The binder covered a largely helical surface of an archaeal acyl-CoA-binding protein, where aromatic and aliphatic side chains lay among charged ones and neighbouring loops completed the site. It was a nanobody, and each trial made one or two replacements in the best design so far. All structures and binding outcomes described here came from computation, and none was measured.

The target had this sequence: MNLSKRFERSSRRVWRLKEKPDDSTLLDLYALYKQATEGDAKSPHPIPDGMVGMAKWRAWRRLRGTSVEEAMVRYCELVDSLMNRSGSPASPS

The starting nanobody had this one: QVQLQESGGGLVQPGGSLRLSCAASGSDLPIPEMGWYRQPPGKQREWVATILLPGLTFYADSVKGRFAISRDNAKNTVYLQMNDLKPEDTAVYYCNAEHGGRSSWGQGTQVTVSS

In silico complex, binder last:
């Protein structure tokens, strides 16, 4: 299965998590997804009100220089790890 | 390519509630970041709330505890439940989606909070 197809599948699977990951893990998922679909965070980036908007942008910015392909792989691996830890045995497929 | 359609705005008295909806269409991938912004009369558009996959939510300080963002993953629809509304919440509310290097916006829905 090519990487792009694996990434698409993983992005749909994450909605089926039985257990909501902690906020740090959700920020990692967000940042990897943004790196995989948009590349490096651009600076200056508009910052929404509050510290939470900065957390999103900073998480993404930490991935600067990560290739689209590597970001896709890391996203898929993180989703797989979460699906396994949640006891959702991989509904297969 | 992503098209957003807001609904649910209207006139409401202070202390009242409204629920906004935003339906998204035209995307091959789940949209990872959806949210609400508002533009009060005579002011710049300001951020209100964001929901990330798979459901991490963030709020502007001015609406925390009163507003709740949620989404229906099966329909790619985002909601903003607005409680304890105040006159300063009067604005045009815009739905936003961030996907694949693109930023998409709805047409806006007017919310007016007045006696």
């Amino acid at each position: 299965m090519n990487l792009s197809k694996r990434f698409e599948r993983s992005s749909r699977r994450v909605w089926r998590l039985k257990e909501k990951p902690d906020d740090s893990t959700l920020l990692d998922l967000y940042a990897l997804y943004k790196q995989a679909t948009e590349g490096d965070a651009k600076s200056p980036h508009p910052i929404p009100d509050g510290m939470v908007g900065m957390a999103k942008w900073r998480a993404w910015r930490r991935l600067r220089g990560t290739s689209v392909e590597e970001a896709m792989v890391r996203y898929c691996e993180l989703v797989d790890s979460l699906m396994n830890r949640s006891g959702s045995p991989a509904s297969p497929s | 390519q992503v098209q957003l359609q807001e609904s649910g705005g209207g006139l409401v008295q202070p202390g009242g509630s409204l629920r906004l909806s935003c339906a998204a269409s035209g995307s091959d991938l789940p949209i990872p970041e959806m949210g609400w912004y508002r533009q009060p009369p005579g002011k710049q558009r300001e951020w209100v709330a964001t929901i990330l996959l798979p459901g991490l939510t963030f709020y502007a300080d001015s609406v925390k505890g009163r507003f709740a963002i949620s989404r229906d993953n099966a329909k790619n629809t985002v909601y903003l439940q607005m409680n304890d509304l105040k006159p300063e919440d009067t604005a045009v509310y815009y739905c936003n989606a961030e996907h694949g290097g693109r930023s998409s916006w709805g047409q806006g829905t007017q919310v007016t909070v007045s006696s």

Residues are numbered sequentially along each chain, without an antibody numbering scheme. In the starting model, the binder's first loop, CDR1, lay against target Glu8, Ser11, Arg12, Trp15 and Tyr33, while its Glu33 formed salt bridges with target Lys34 and Lys56. CDR2 presented the hydrophobic side chains of Leu52, Leu53, Leu56 and Phe58. In CDR3, the backbone of Gly101 made a hydrogen bond to target Glu38.

The first trial combined Leu52Phe in CDR2 with Gly101Tyr in CDR3, and predicted affinity decreased. Binder Leu52 had rested against target Tyr30 and Lys56, and Gly101 had supplied the backbone bond to target Glu38. The variant could not be placed reliably on the target, so its contacts were unknown. Either aromatic ring may have been too bulky for its position, but their effects could not be separated. Neither was kept.

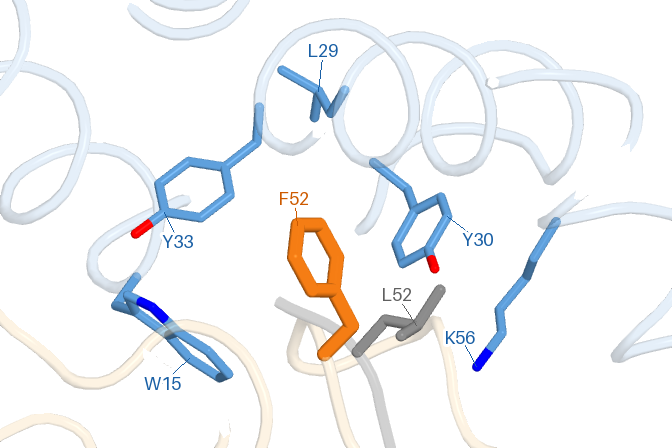
Leu52Phe is shown with the old side chain in gray, the new one in orange, and target Trp15, Leu29, Tyr30, Tyr33 and Lys56 in blue. Only one of the repeated predictions is pictured each time, with dashes for its possible hydrogen bonds; the discussion ignores those that don't recur across predictions.

The second trial, Leu29Val in CDR1, gave a predicted gain. The binder's leucine had touched target Glu8, whereas the valine lay against target Arg12, and neighbouring binder Pro30 gave up its contacts with target Ser11 and Arg12. The shorter, branched side chain may have let the loop settle more comfortably along the helix, although the contacts alone did not explain the gain. Val29 was carried forward.

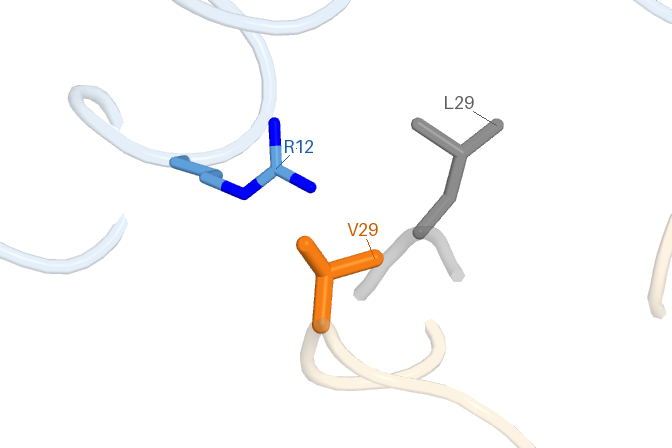
Leu29Val is shown beside target Arg12, with the old binder laid onto the new pose.

Leu52Gln and Leu56Phe, both in CDR2, made up the third trial, and predicted affinity fell sharply. Binder Leu52 had contacted target Tyr30 and Lys56, while Leu56 had fitted against target Asp23, Leu26 and Leu27. No dependable bound arrangement emerged for the variant. A polar amide could have been a poor substitute for one leucine, or a rigid ring could have crowded the site of the other. The pair was discarded.

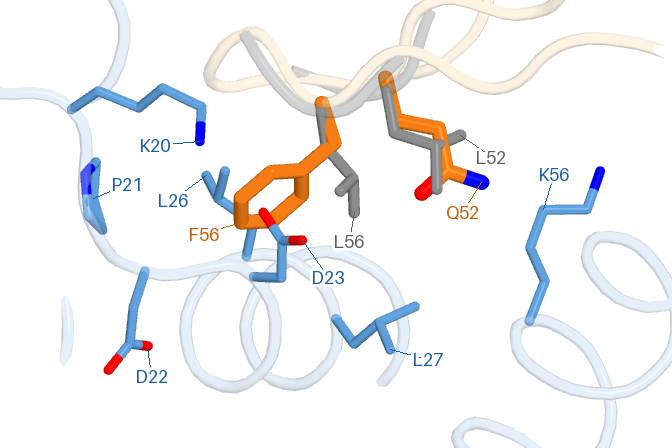
Leu52Gln and Leu56Phe are laid onto the earlier design's pose, near target residues including Asp23, Leu26, Leu27 and Lys56.

In the fourth trial, Glu98Phe in CDR3 made the design much less likely to bind, by the model. The glutamate had both touched target His45 and formed a hydrogen bond with it. A phenylalanine side chain cannot make that bond, and it plausibly suited these polar surroundings poorly, though the variant's position was too uncertain to show this. Glu98 stayed.

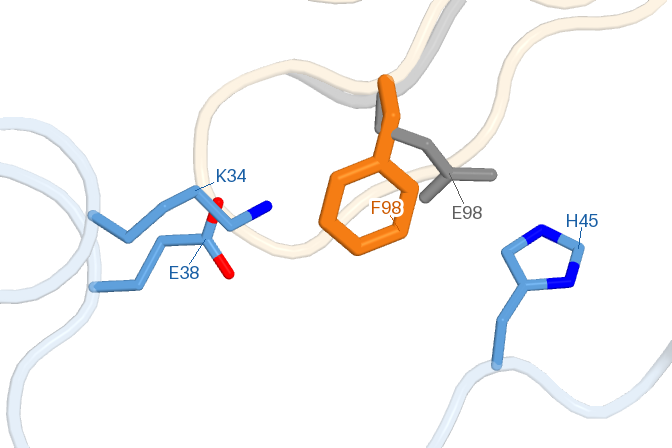
Glu98Phe is laid onto the earlier design's pose, beside target Lys34, Glu38 and His45.

The fifth trial paired Pro30Val in CDR1 with Ser103Asn in CDR3 and brought a large predicted loss. Binder Pro30 had leaned on target Trp15; the valine instead met target Ser11 and Arg12, with a backbone hydrogen bond to target Tyr33. Binder Ser103 had only grazed target His45, and the asparagine found no lasting partner.

Elsewhere, binder Val29 lost target Arg12, and binder Glu33 lost its hydrogen bond and packing with target Tyr30. Binder Glu98 gained a salt bridge to target Lys34 but also approached the like charge of target Glu38. Removing the proline's constraint may have disturbed CDR1, though neither replacement was tested alone. Both were dropped.

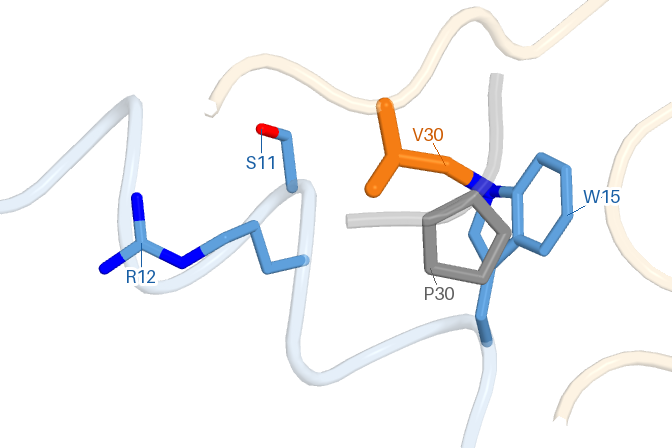
Pro30Val is shown with target Ser11, Arg12 and Trp15, with the old binder laid onto the new pose.

Gly55Pro in CDR2, the sixth trial, was expected to hurt considerably. The glycine had made only glancing contact with target Lys20 and Leu26, yet the proline variant had no trustworthy placement. Glycine permits backbone angles that proline forbids, so this position probably mattered through the shape of the loop. The glycine was retained.

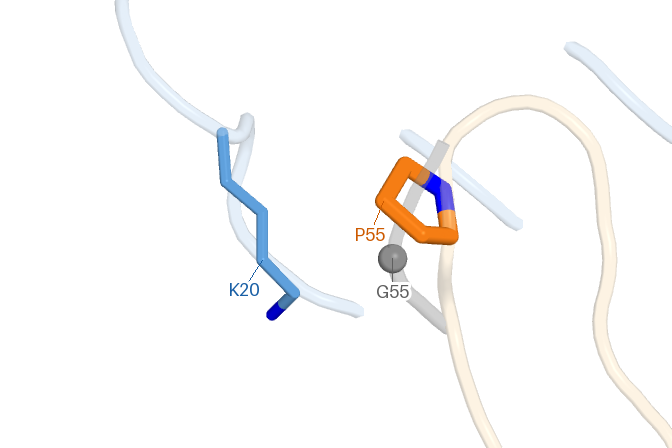
Gly55Pro is laid onto the earlier design's pose, next to target Lys20.

With Glu33Asn in CDR1 and Leu53Phe in CDR2, predicted affinity decreased in the seventh trial. Binder Asn33 still touched target Tyr30 and made a hydrogen bond to target Lys56, but the glutamate's salt bridges and its hydrogen bond to that tyrosine were gone. Binder Leu53 had contacted target Trp15, Leu26, Leu29 and Tyr30; the phenylalanine left Leu26 and added target Val14 and Tyr75. The binder also shifted on the target. Lost charge pairing was a plausible cost, but this trial could not apportion the effect, and the pair was set aside.

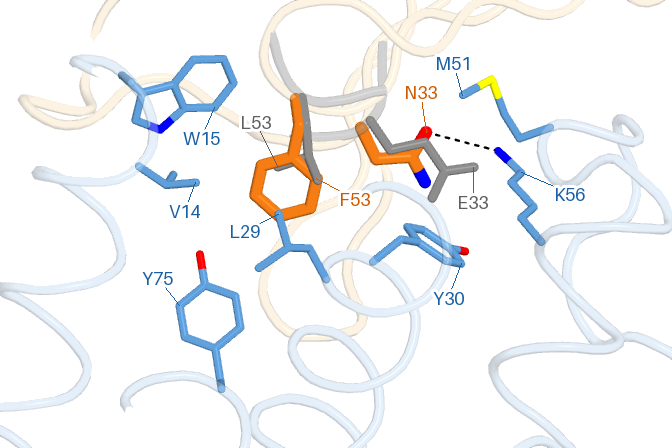
Glu33Asn and Leu53Phe are shown among target Val14, Trp15, Leu29, Tyr30, Met51, Lys56 and Tyr75.

The eighth trial made the CDR2 replacement Phe58Gln, and predicted affinity fell steeply. The ring had lain against target Val52, and without it the model found no convincing complex. A flexible, polar glutamine presumably could not replace that broad hydrophobic surface. The best design so far still carried only Leu29Val.

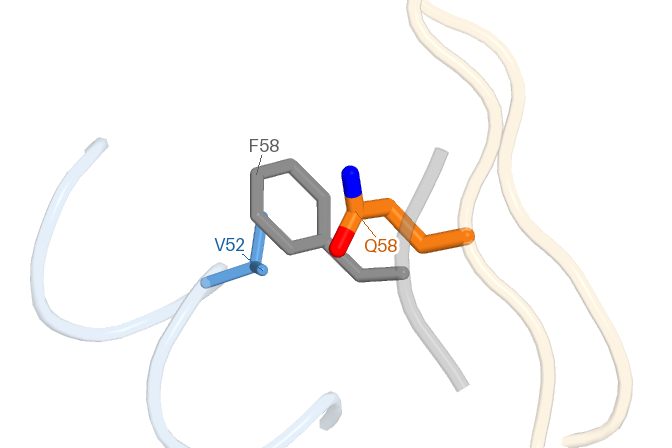
Phe58Gln is shown beside target Val52.

The ninth trial combined Leu53Phe in CDR2 with Gly100Arg in CDR3, and predicted affinity rose substantially. Binder Phe53 kept the leucine's contacts with target Trp15, Leu29 and Tyr30, left Leu26, and reached target Val14, Tyr33 and Tyr75. Where binder Gly100 had merely brushed target Glu38, the arginine formed a salt bridge with target Glu8 and lay against Thr37. Binder Pro32 also gained contact with target Trp15.

A phenyl ring seemed well suited to this aromatic pocket, and a long, positive side chain to the acidic residue within its reach, but either could have supplied the gain. The result did suggest that the seventh trial's loss owed more to Glu33Asn than to Leu53Phe. Both Phe53 and Arg100 were carried forward.

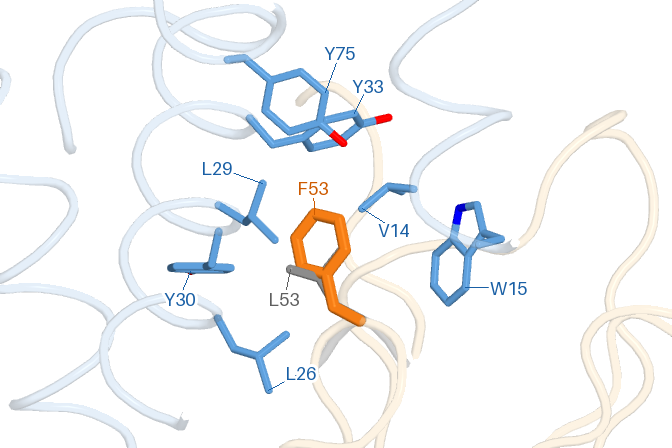
Leu53Phe is shown among target Val14, Trp15, Leu26, Leu29, Tyr30, Tyr33 and Tyr75.

Phe53Trp, in the tenth trial, produced a large predicted loss. The tryptophan kept target Val14 and Trp15 but exchanged target Leu29, Tyr30, Tyr33 and Tyr75 for Leu17, Pro21 and Leu26. Binder Glu33 gained packing against target Lys56 while losing its salt bridge to Lys34. In this model, the larger ring apparently sat away from the tyrosines that phenylalanine had reached. Phe53 remained.

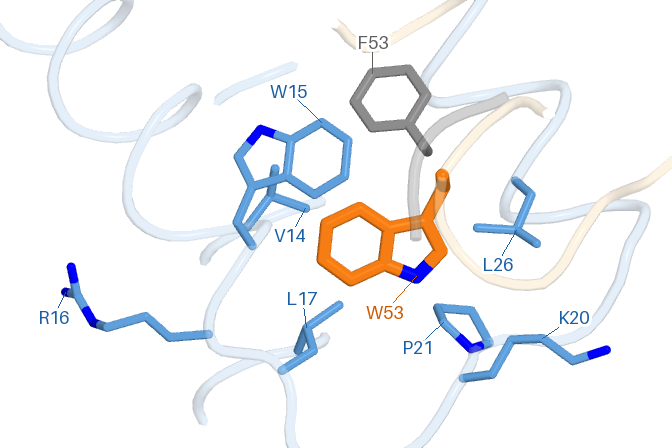
Phe53Trp is shown with target Val14, Trp15, Arg16, Leu17, Lys20, Pro21 and Leu26.

The eleventh trial, Pro54Met in CDR2, made the design more likely to bind, by the model. The proline had touched only target Trp15, whereas the methionine also reached target Val14, Lys20, Pro21 and Leu26. Binder Thr50 gained contact with target Lys56. Meanwhile, the binder's framework residues Tyr37 and Arg45 parted from target His45 and Ile47, respectively, and binder Glu98 lost its hydrogen bond to that histidine.

The flexible, nonpolar methionine probably filled space beside the aromatic pocket, outweighing those losses. Since the Glu98 bond could be surrendered here, its absence alone was unlikely to explain the fourth trial. Met54 joined the best design so far.

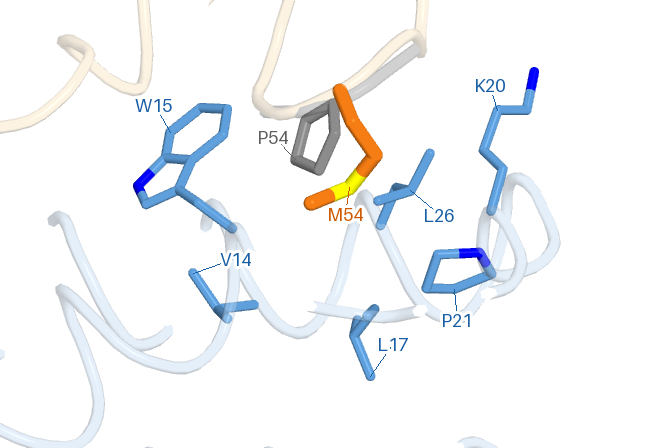
Pro54Met is shown with target Val14, Trp15, Leu17, Lys20, Pro21 and Leu26.

In the twelfth trial, Pro32Leu in CDR1 decreased predicted affinity greatly. The proline had rested on target Trp15 and Tyr33; the leucine kept Tyr33 but traded Trp15 for target Tyr30 and Lys34. Binder Glu33 lost its salt bridge to target Lys34, binder Phe53 lost target Tyr33, and binder Met54 lost target Lys20. New contacts, including binder Tyr37 with target Met51, did not compensate. The leucine seemed to have unsettled its neighbours, and it was not kept.

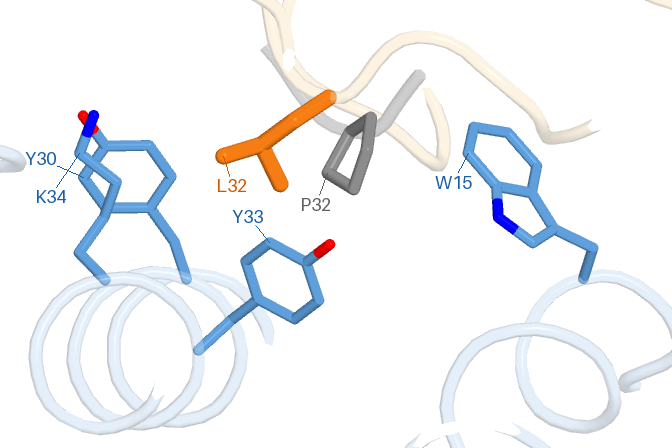
Pro32Leu is shown beside target Trp15, Tyr30, Tyr33 and Lys34.

The thirteenth trial made the reversion Phe53Leu, and predicted affinity fell. The leucine touched target Val14, Trp15, Leu26 and Leu29 but missed Tyr30 and Tyr33. Binder Met54 exchanged target Val14 and Trp15 for Leu17, and binder Arg100 lost a hydrogen bond to target Tyr33. This comparison isolated position 53 and supported a contribution from phenylalanine itself, probably through packing against the tyrosines. Phenylalanine was retained.

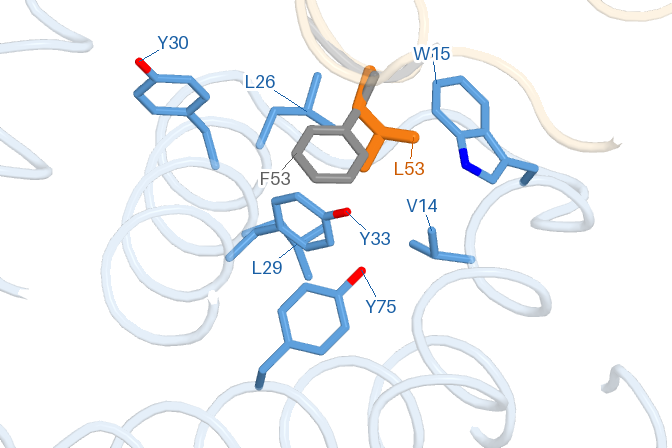
Phe53Leu is shown among target Val14, Trp15, Leu26, Leu29, Tyr30, Tyr33 and Tyr75.

Phe53Val followed in the fourteenth trial and was expected to hurt severely. Of the phenylalanine's partners, valine kept only target Trp15, and binder Met54 again moved from target Val14 and Trp15 to Leu17. Being shorter than leucine, valine presumably left more of the pocket empty, consistent with its larger penalty. It too was discarded.

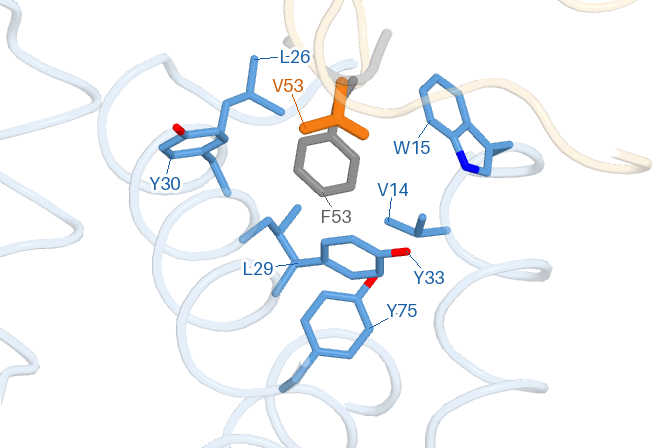
Phe53Val is shown with target Val14, Trp15, Leu26, Leu29, Tyr30, Tyr33 and Tyr75.

The fifteenth trial, Ile31Val in CDR1, gave a large predicted loss. Both side chains scarcely reached target Trp15, so direct contacts did not explain it. However, binder Phe53 exchanged target Tyr30 and Tyr33 for Leu26, and binder Met54 lost target Val14. The isoleucine may have supported the binding loops from within the nanobody, and it stayed.

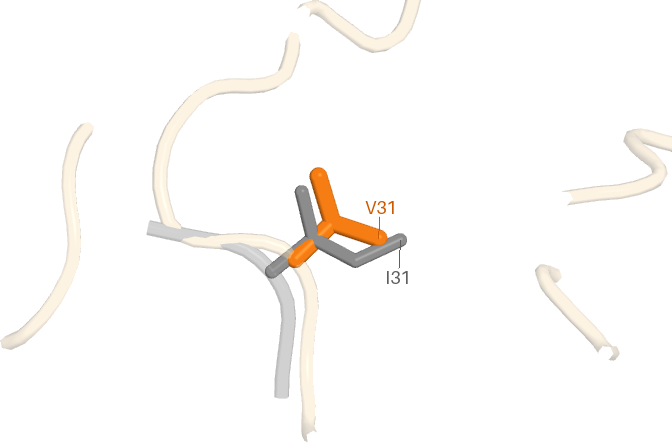
Ile31Val is shown alone, with no target residue close enough to be drawn.

The sixteenth trial repeated Phe53Trp, now beside binder Met54, and the design was less likely to bind, by the model. This time tryptophan kept all the phenylalanine's partners, added target Leu26 and Tyr75, and made a hydrogen bond to the backbone of that leucine. Yet binder Met54 lost target Val14 and Pro21, and binder Thr50 lost target Lys56. The bigger ring may have been accommodated at its neighbours' expense. The penalty was milder than in the tenth trial, but Phe53 was again retained.

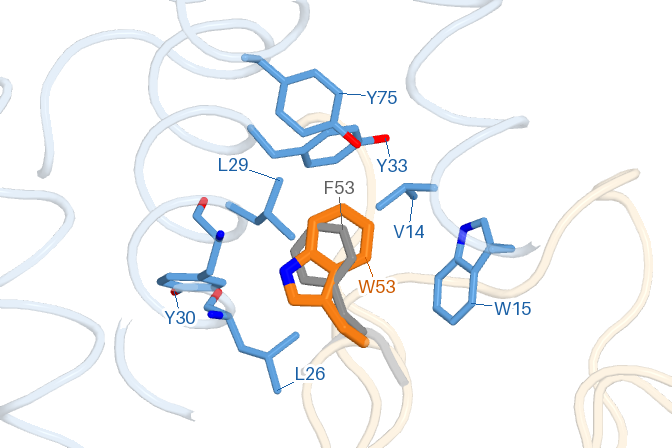
Phe53Trp is shown among target Val14, Trp15, Leu26, Leu29, Tyr30, Tyr33 and Tyr75.

With Leu56Ile in CDR2, predicted affinity fell sharply in the seventeenth trial. Both isomers contacted target Asp23, Leu26 and Leu27, so the partners offered no explanation. Branching nearer the backbone might have strained the loop or impaired the fit. Leu56 was kept.

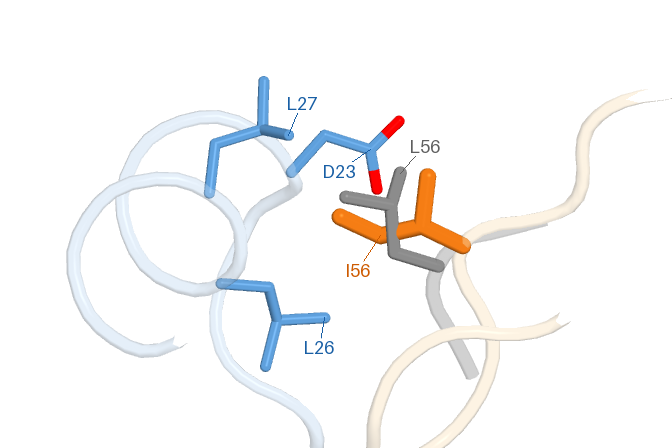
Leu56Ile is shown beside target Asp23, Leu26 and Leu27.

The best design overall came from the eleventh trial and carried Leu29Val, Leu53Phe, Pro54Met and Gly100Arg. Its predicted affinity was far higher than that of the starting nanobody, and its interface was modelled with confidence.

Its sequence was: QVQLQESGGGLVQPGGSLRLSCAASGSDVPIPEMGWYRQPPGKQREWVATILFMGLTFYADSVKGRFAISRDNAKNTVYLQMNDLKPEDTAVYYCNAEHRGRSSWGQGTQVTVSS

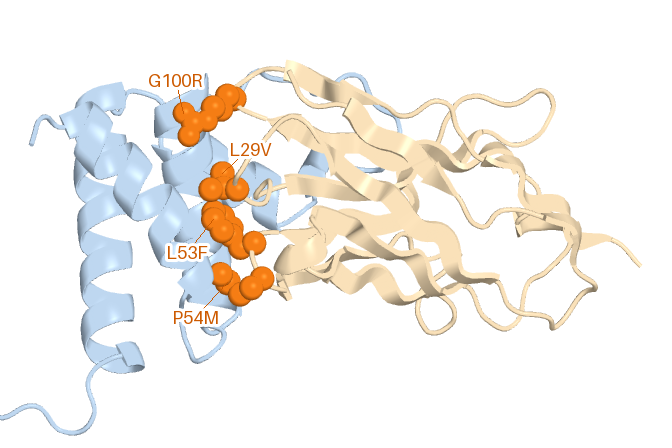
The whole final complex is shown with the target in pale blue, the binder in pale orange, and the side chains that differ from the start as orange spheres.

Against this target, the predictions favored a closely fitted hydrophobic CDR2. Binder position 53 did best with phenylalanine against target Val14, Trp15, Leu29, Tyr30 and Tyr33; leucine and valine appeared too small, and tryptophan too large. Beside it, a flexible methionine at binder position 54 extended the packing toward target Pro21 and Leu26. Binder Leu56 and Phe58 were preferred to the alternatives tried, while Leu52, changed only in pairs, was prudent to keep.

Around this core, the favored design matched charges: binder Glu33 with target Lys34 and Lys56, binder Asp28 with target Arg12, and binder Arg100 with target Glu8, although no trial isolated these contributions. A compact valine was preferred at binder position 29. The predictions argued against a polar amide at binder position 58, a phenyl ring at 98, and disturbance of the residues that probably shaped the loops, namely Ile31, Pro32, Gly55 and possibly Pro30. Even replacements as conservative as Ile31Val and Leu56Ile carried large predicted losses.